# Mutating a minibinder against a YwqK family antitoxin

The target was a bacterial antitoxin of the YwqK family, or possibly one domain of it. Its binding site spanned strands, loops and short helices, mixing aromatic and aliphatic side chains with charged ones.

Target sequence: MVTNLKRPAIMKGYIFLAMLVLMSCGKEVIITEEEIKPDMYYVRNDVDPFTGTCKVVFSDTNLLKEKFQFRKGILEGEAAAYYHGGNLRWKGHYKNGSCAGKWEYWDQHGNKVIEANYSNDTLTGPYYSWYSNGLMKEKGQFCQNSRTGRWISYNETGQVISETIY

Starting 88-residue binder: DEEDESLVDSLFGIVAFRLTHALIDESRDPAKGLGVVGRIFKLMVEMRQTKDPARKREIFREIERLLSSSDSFSPSAVEELLDFARRL

Backbone model:
């Protein structure tokens, strides 16, 4: 023995880098988008829960790609992602590991596309979507992931094309 | 136990978050995906926390059902998410 986790030595560099990133209590950690792979999460049980901000950057520009906040290993606080050109892609909040409050999405040209509201990971409250020309595409409300109340859809010139009551 | 499996591993959370939000980014109809993304993320958290293999299989089938309930998700994003979930 002491074998150890040692034999995952080839993966050890990535695992230790990820562990160092995750062990930064109350700190900001920056990693490239290519340093995180799905199979790297199987790190040994000696990793302490992270509190702080994790930032993922594009490897070619070092500009921010994604941002997440954690509290004791749980998603908590602001989260955002950006397109390669620097425009915001989406942003929202987590509360105690769950999507909470308003979540907003944009296209790569900076046009808002979707605004939705969550409570405890379920869509609850106002919902809006837009065409790239800025005109409303659809609006309504959700209750626990189900459409409720009046829903209105529009065409690209702003004319109502559908109304549904749920 | 507060540092226990009840807490989402930060690396797991980062990967799971990226995989579920890729469904929205690559979707032909992001509006259909919004109600599903948060639920799939929570199911992956529960699947990682669960010790019972039968419960894990049940959760995996629910993830599959949610992904197939919409034909707007990119097949490659779905496959990548399912491969990740299968290892949980």
């Amino acid at each position: 023995m002491v074998t150890n986790l040692k034999r995952p030595a080839i993966m050890k560099g990535y695992i230790f880098l990820a562990m160092l990133v995750l062990m930064s209590c109350g700190k900001e950690v920056i990693i490239t988008e290519e340093e995180i792979k799905p199979d790297m999460y199987y790190v040994r049980n000696d990793v302490d829960p992270f509190t702080g901000t994790c930032k993922v950057v594009f490897s070619d520009t070092n500009l921010l790609k994604e941002k997440f906040q954690f509290r004791k290993g749980i998603l908590e606080g602001e989260a955002a992602a950006y397109y390669h050109g620097g425009n915001l892609r989406w942003k929202g909040h987590y509360k105690n590991g769950s999507c909470a409050g308003k979540w907003e999405y944009w296209d790569q040209h900076g046009n808002k596309v979707i605004e939705a509201n969550y409570s405890n990971d379920t869509l609850t409250g106002p919902y809006y979507s837009w065409y790239s020309n800025g005109l409303m595409k659809e609006k309504g409300q959700f209750c626990q992931n189900s459409r409720t109340g009046r829903w209105i859809s529009y065409n690209e010139t702003g004319q109502v094309i559908s109304e549904t009551i749920y | 136990d507060e540092e226990d499996e009840s807490l989402v591993d930060s690396l797991f959370g980062i990967v799971a978050f990226r995989l579920t939000h890729a469904l929205i980014d690559e979707s032909r109809d992001p509006a259909k995906g919004l109600g599903v993304v948060g639920r799939i993320f929570k199911l992956m958290v529960e699947m990682r926390q669960t010790k019972d293999p039968a419960r894990k299989r049940e959760i995996f089938r629910e993830i599959e059902r949610l992904l197939s309930s919409s034909d707007s998700f990119s097949p490659s994003a779905v496959e990548e998410l399912l491969d990740f979930a299968r290892r949980l």

All structures and outcomes here were computed, and none was measured. Each mutant was built on the best design so far, the baseline, and replaced it only if predicted to be better. Mutated residues are always the binder's, and their contact partners the target's.

## 1. L11M/G38Y/F84S/L88S

L11 packed on target I36 and M40, F84 on P38 and Y41, and L88 on Y41, while G38 grazed C99 and D121. With these mutations, predicted affinity slipped. No reliable pose emerged; the two serines may have removed useful hydrophobic cover from target Y41.

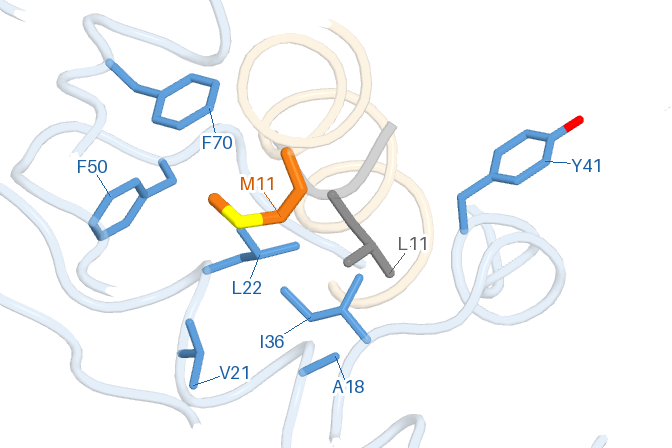
L11M (old side chain gray, new orange) overlaid on the earlier pose, near target I36, Y41 and F50 (blue). Dashes in these pictures mark polar contacts in a single prediction; only those that persist from model to model count as bonds in the text.

## 2. I14T/R87P

I14 lay against target I36, C54, F68 and F70, and R87 against Y42. The predicted result was a setback, without a dependable pose. Threonine probably suited that greasy patch poorly, though proline could also have disrupted helix 4.

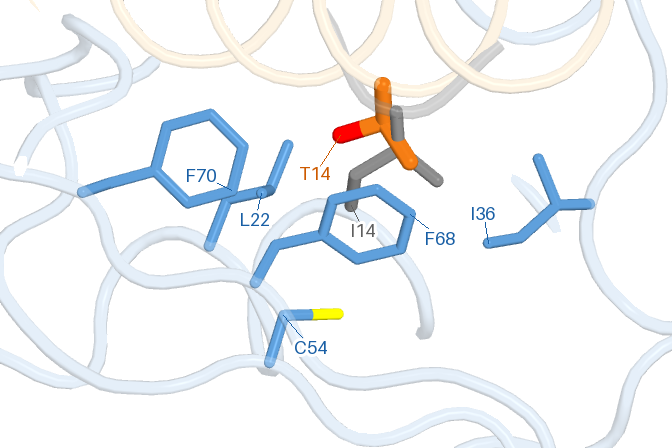
I14T overlaid on the earlier pose, with target I36, C54, F68 and F70.

## 3. P30H/V45R

P30 rested on target I114, and V45 had no steady partner. All told, this mutant was predicted to bind more strongly and became the baseline. In a shifted pose, H30 kept I114 and R45 formed a salt bridge to target D121, a plausible source of the gain.

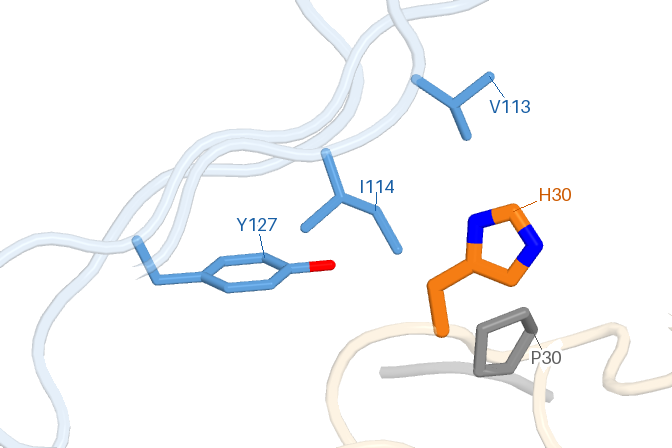
P30H beside target V113, I114 and Y127.

## 4. S10E/R45A/F84Y

S10 packed on target F70 and L75 and hydrogen-bonded to the G73 and L75 backbone; R45 paired with D121, and F84 touched P38. Here modelled affinity fell sharply, and no pose was convincing. Deleting the salt bridge and pushing a charge toward hydrophobic residues could both have hurt.

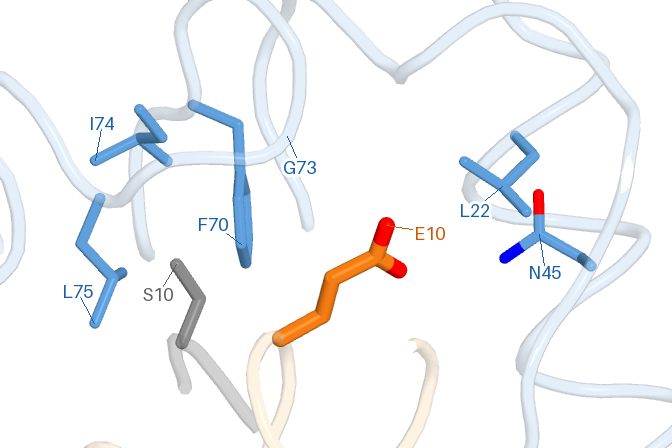
S10E overlaid on the earlier pose, near target F70, G73 and L75.

## 5. A31P/K42F

A31 packed on target Y127 and W151, its backbone hydrogen-bonding to Y127; K42 brushed T122 and N145. The pair was a predicted setback, with the pose left uncertain. Proline, lacking an amide hydrogen, may have disturbed that backbone interaction.

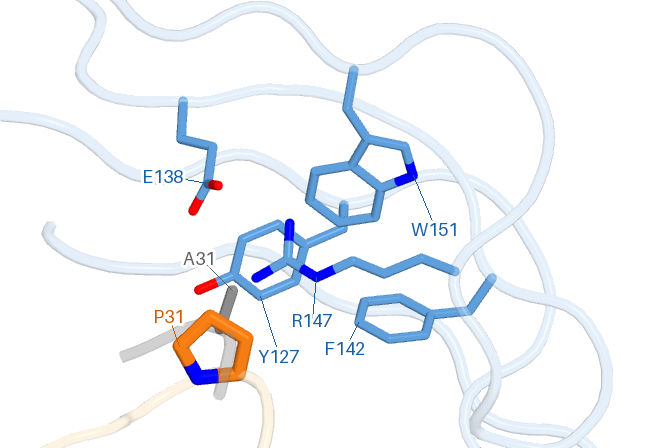
A31P near target Y127, F142 and W151.

## 6. L7M/H21Q

L7 grazed target V21 and G73, while H21 hydrogen-bonded to Y105 and Y118. Overall, this mutant was predicted to bind about as well, so the baseline stayed. M7 still only skimmed G73, and Q21 packed on target W90, perhaps offsetting the lost hydrogen bonds.

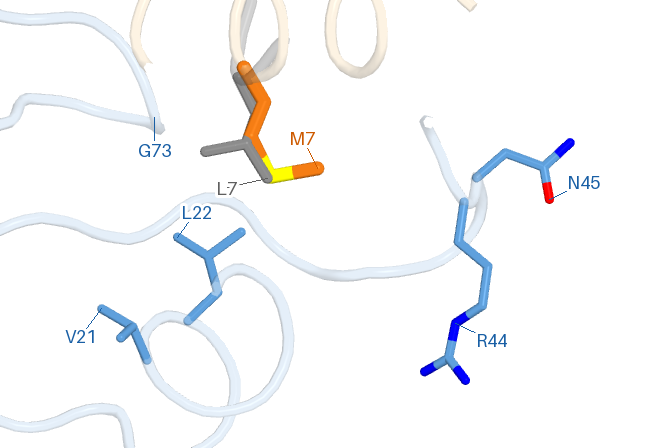
L7M near target V21, L22 and G73.

## 7. D4P/L7M

D4 lightly touched target R44 and N45, and L7 grazed V21 and G73. With this pair, predicted affinity climbed, and both were kept. P4 made little contact, but M7 now packed on target F70 and G73. Since L7M had also appeared in a neutral mutant, proline may have helped by stiffening the N-terminal loop.

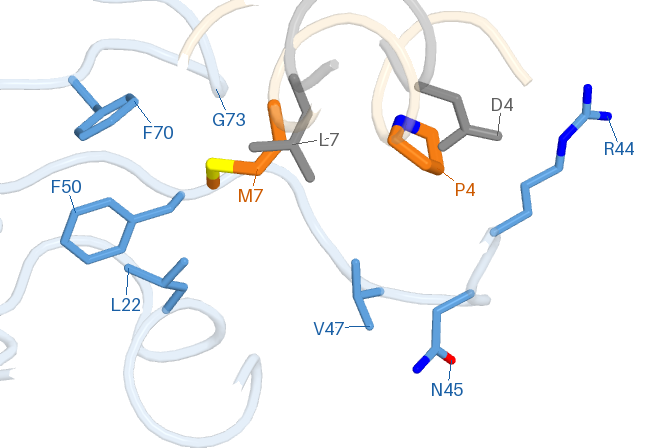
D4P and L7M with target N45, V47, F70 and G73.

## 8. D1S/E3I/V15I

D1 had no steady partner, E3 touched target P49, and V15 packed on I36, K37 and P38. The computed verdict was an improvement, and the baseline advanced. S1 hydrogen-bonded to target E35, I3 packed on I31, M40 and Y42 and paired backbones with V43, and I15 retained I36 and K37. Shedding two acids probably helped the N-terminus settle on this partly acidic, partly hydrophobic surface.

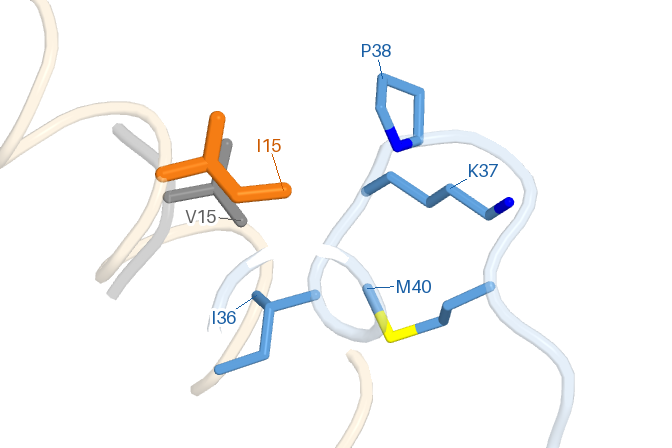
V15I beside target I36, K37 and P38.

## 9. I3L/L11A/D29E/L34I

I3 held target I31, M40, Y42 and V43; L11 packed on I36 and M40, D29 paired with R147, and L34 touched I114 and Y127. Altogether, this mutant was expected to bind far more weakly. The pose moved: L3 lost Y42 and V43, A11 scarcely reached its partners, and E29 lost the salt bridge. I34 remained well packed, so the other losses seemed likelier causes.

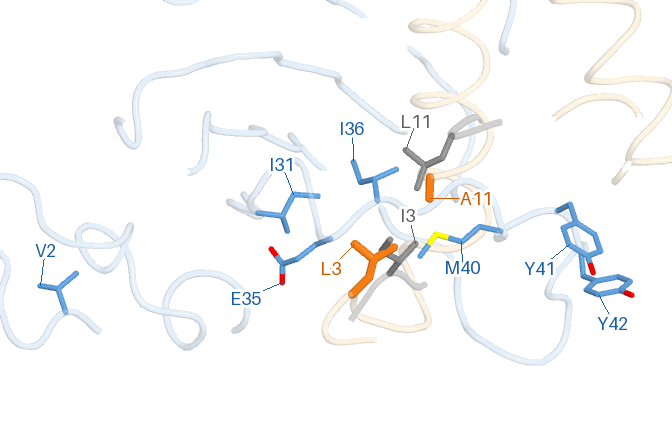
I3L and L11A with target I31, I36, M40 and Y42.

## 10. D9L/F41R

D9 had no steady contact, and F41 leaned on target D121. Modelled affinity slipped with these mutations. L9 found no partner, whereas R41 formed a salt bridge to D121 and a hydrogen bond to Y118. Those gains may have been outweighed by binder I3 losing target Y42 and V43.

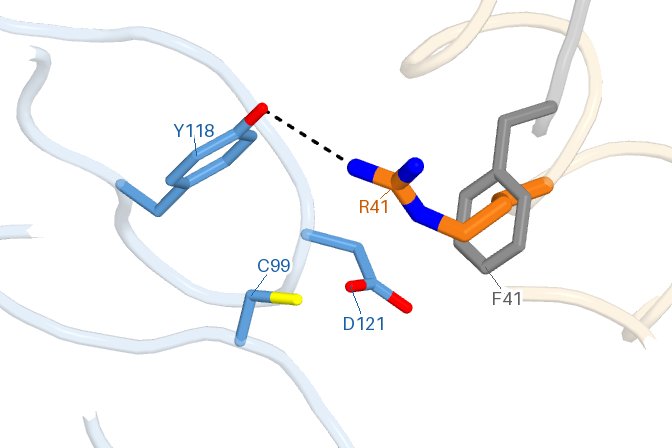
F41R with target C99, Y118 and D121.

## 11. S1Y/S6W/S10L

S1 hydrogen-bonded to target E35 and S6 to the F50 backbone, while S10 packed on F70 and L75. The prediction was a large setback. Y1 reached target Y41, W6 V29 and F50, and L10 C54 and F70, but the pose shifted and binder I3 lost I31 and M40. The added bulk probably displaced the N-terminus.

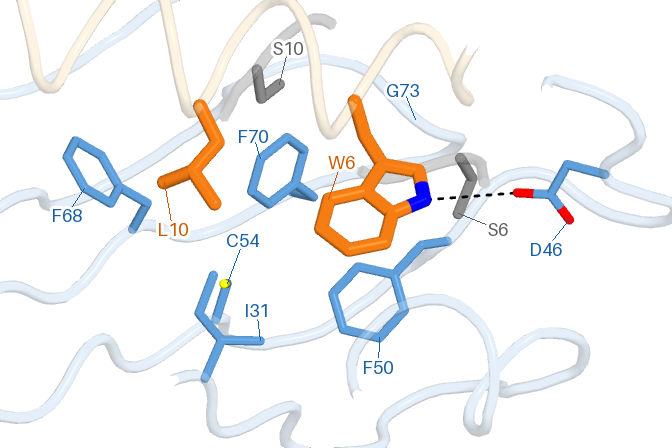
S6W and S10L near target F50, C54 and F70, with the old binder overlaid on the new pose.

## 12. S6G/L11I

S6 touched target P49 and bonded to the F50 backbone; L11 packed on I36 and M40. In all, this mutant was predicted to bind much more weakly. In an altered pose, G6 merely brushed P49 and I11 only grazed M40. Beta-branched isoleucine may have fitted where leucine sat poorly.

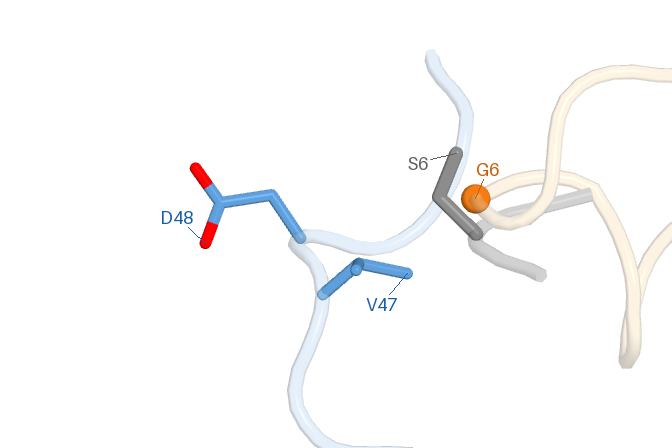
S6G near target V47 and D48, with the old binder overlaid on the new pose.

## 13. I24V/D25E

I24 skimmed target I114, and D25 formed a salt bridge with R89. Here predicted affinity rose, giving a new baseline. V24 had no steady contact and E25 kept the same bridge, so the contacts did not explain the gain; glutamate's longer reach or greater helix propensity may have contributed.

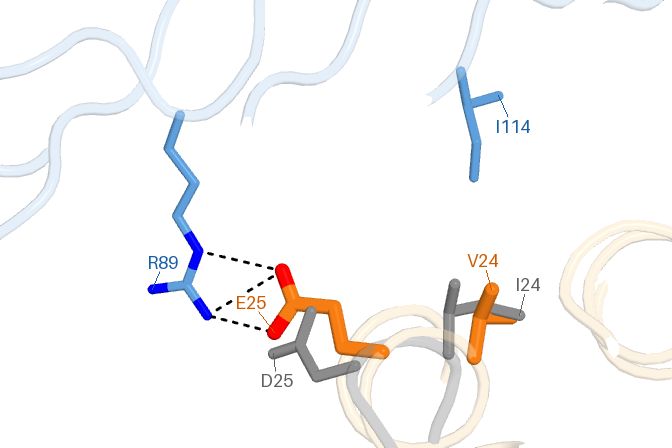
I24V and D25E with target R89 and I114.

## 14. E25R/F41A

E25 paired with target R89, and F41 rested on D121. The computed outcome was a major setback. R25 hydrogen-bonded to target Y83 but put a positive charge beside R89, and A41 lost contact. Repulsion and lost packing were both plausible causes.

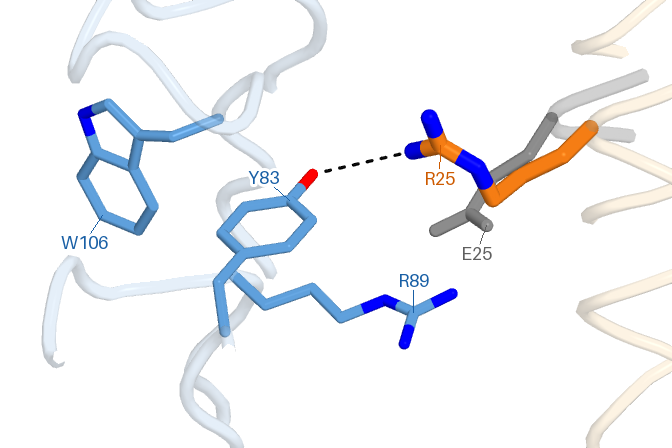
E25R near target Y83, R89 and W106.

## 15. V8G/D9L/F17S

V8 packed on target M40 and Y42, D9 lacked a steady partner, and F17 lay on W90, C99 and W103. All told, this mutant was predicted to bind more strongly and was carried forward. The pose shifted: G8 made little contact, L9 packed on target G73 and I74 and paired backbones with Y42, and S17 touched F68 and hydrogen-bonded to Y94. Smaller side chains may have let helix 1 reseat, giving L9 the partners it had lacked in mutant 10.

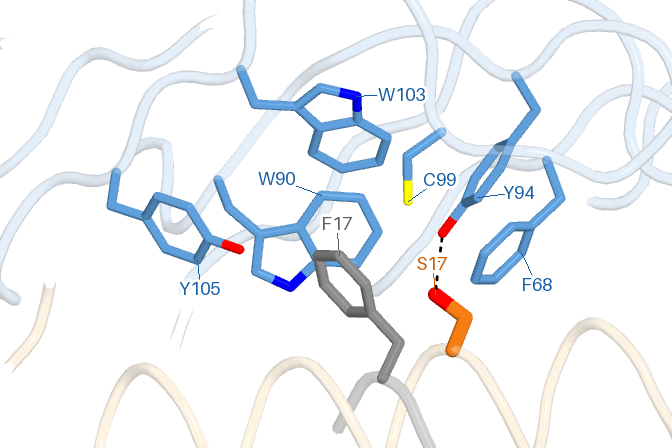
F17S among target F68, W90, Y94 and W103.

## 16. S1D/G8V/H30P/L34G

S1 and G8 made only glancing contacts, H30 touched target I114, and L34 packed on Y105, Y118, L123 and Y127. With these mutations, modelled affinity dropped steeply. In a changed pose, D1 paired with target K12, V8 touched Y42, and P30 took over L123 and Y127, while G34 only grazed D121. Losing leucine's packing, with glycine weakening helix 2, was a likely cause.

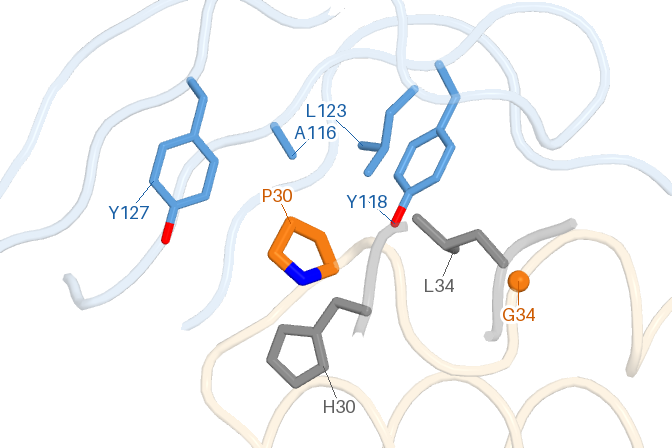
H30P and L34G near target Y118, L123 and Y127, with the old binder overlaid on the new pose.

## 17. S6G/S10A/G35K/F41R

S6 paired backbones with target F50, S10 packed on F70, G35 grazed L123 and N145, and F41 lay on Y94 and C99. The prediction was an improvement, and all four were kept. G6 preserved the backbone bond, A10 retained F70, K35 touched N145, and R41 again engaged D121 and Y118. S6G and F41R had each appeared in weaker mutants, so their value probably depended on the accompanying mutations or the reseated pose.

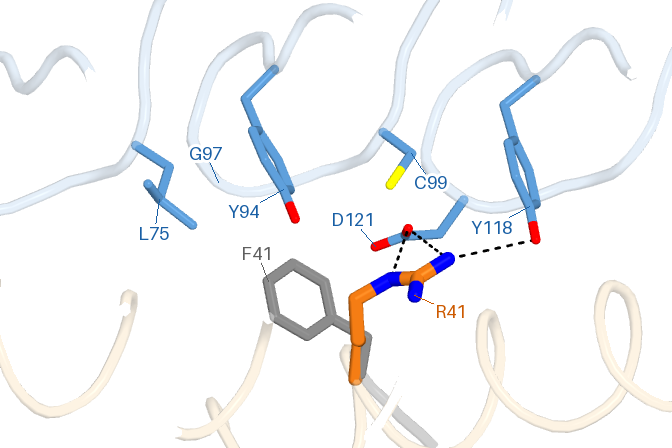
F41R with target Y94, C99, Y118 and D121.

## 18. V24A/A31M/R45K/L88Q

V24 packed on target Y105 and A31 on Y127; R45 bonded to G97, S98 and D121, and L88 held Y42 and R44. Overall, this mutant was expected to bind far more weakly. The pose moved, and although A24 kept Y105, M31 left Y127 for F142 and N145, K45 only brushed N96, and Q88 lost contact. Lysine probably could not reproduce arginine's hydrogen-bond network, though the other losses may have mattered as much.

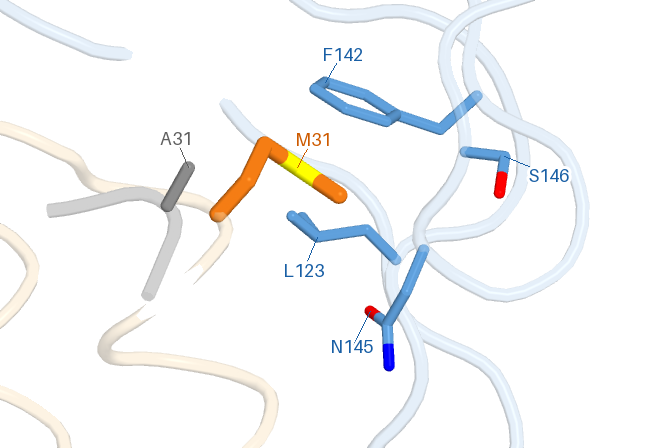
A31M near target L123, F142 and N145, with the old binder overlaid on the new pose.

## What this target wants

Mutant 17 was the best design, with a confidently modelled interface and predicted binding far better than the starting binder's.

Final sequence: SEIPEGMGLALFGIIASRLTHALVEESRDHAKGLKVVGRIRKLMREMRQTKDPARKREIFREIERLLSSSDSFSPSAVEELLDFARRL

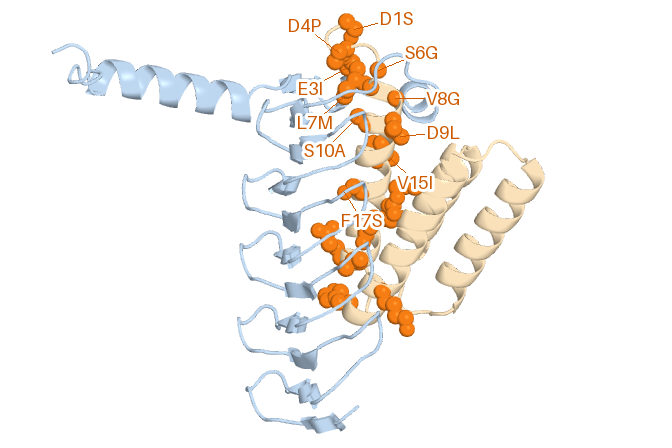
The final complex, with the target pale blue, the binder pale orange and side chains that differ from the start as orange spheres.

Because mutations always came in groups, these preferences are inferences. The predictions favored hydrophobic binder residues I3, M7, L11 and I14 against the target surface formed by I31, I36, M40, F50, F68 and F70, with small residues at binder positions 6, 8 and 10. Binder S17 and H21 supplied hydrogen bonds to target Y94. On helix 2, a small A31 suited target Y127 and a bulky L34 covered Y105, Y118 and L123, while binder F84 and L88 covered target Y41 and Y42.

The favored charges were complementary: binder R18 faced target E33 and E66, binder E25 faced target R89, and binder R41 and R45 flanked target D121. The predictions argued against bulk at binder positions 6, 10 and 31, a positive charge at 25, glycine at 34, and replacing L11 or R45.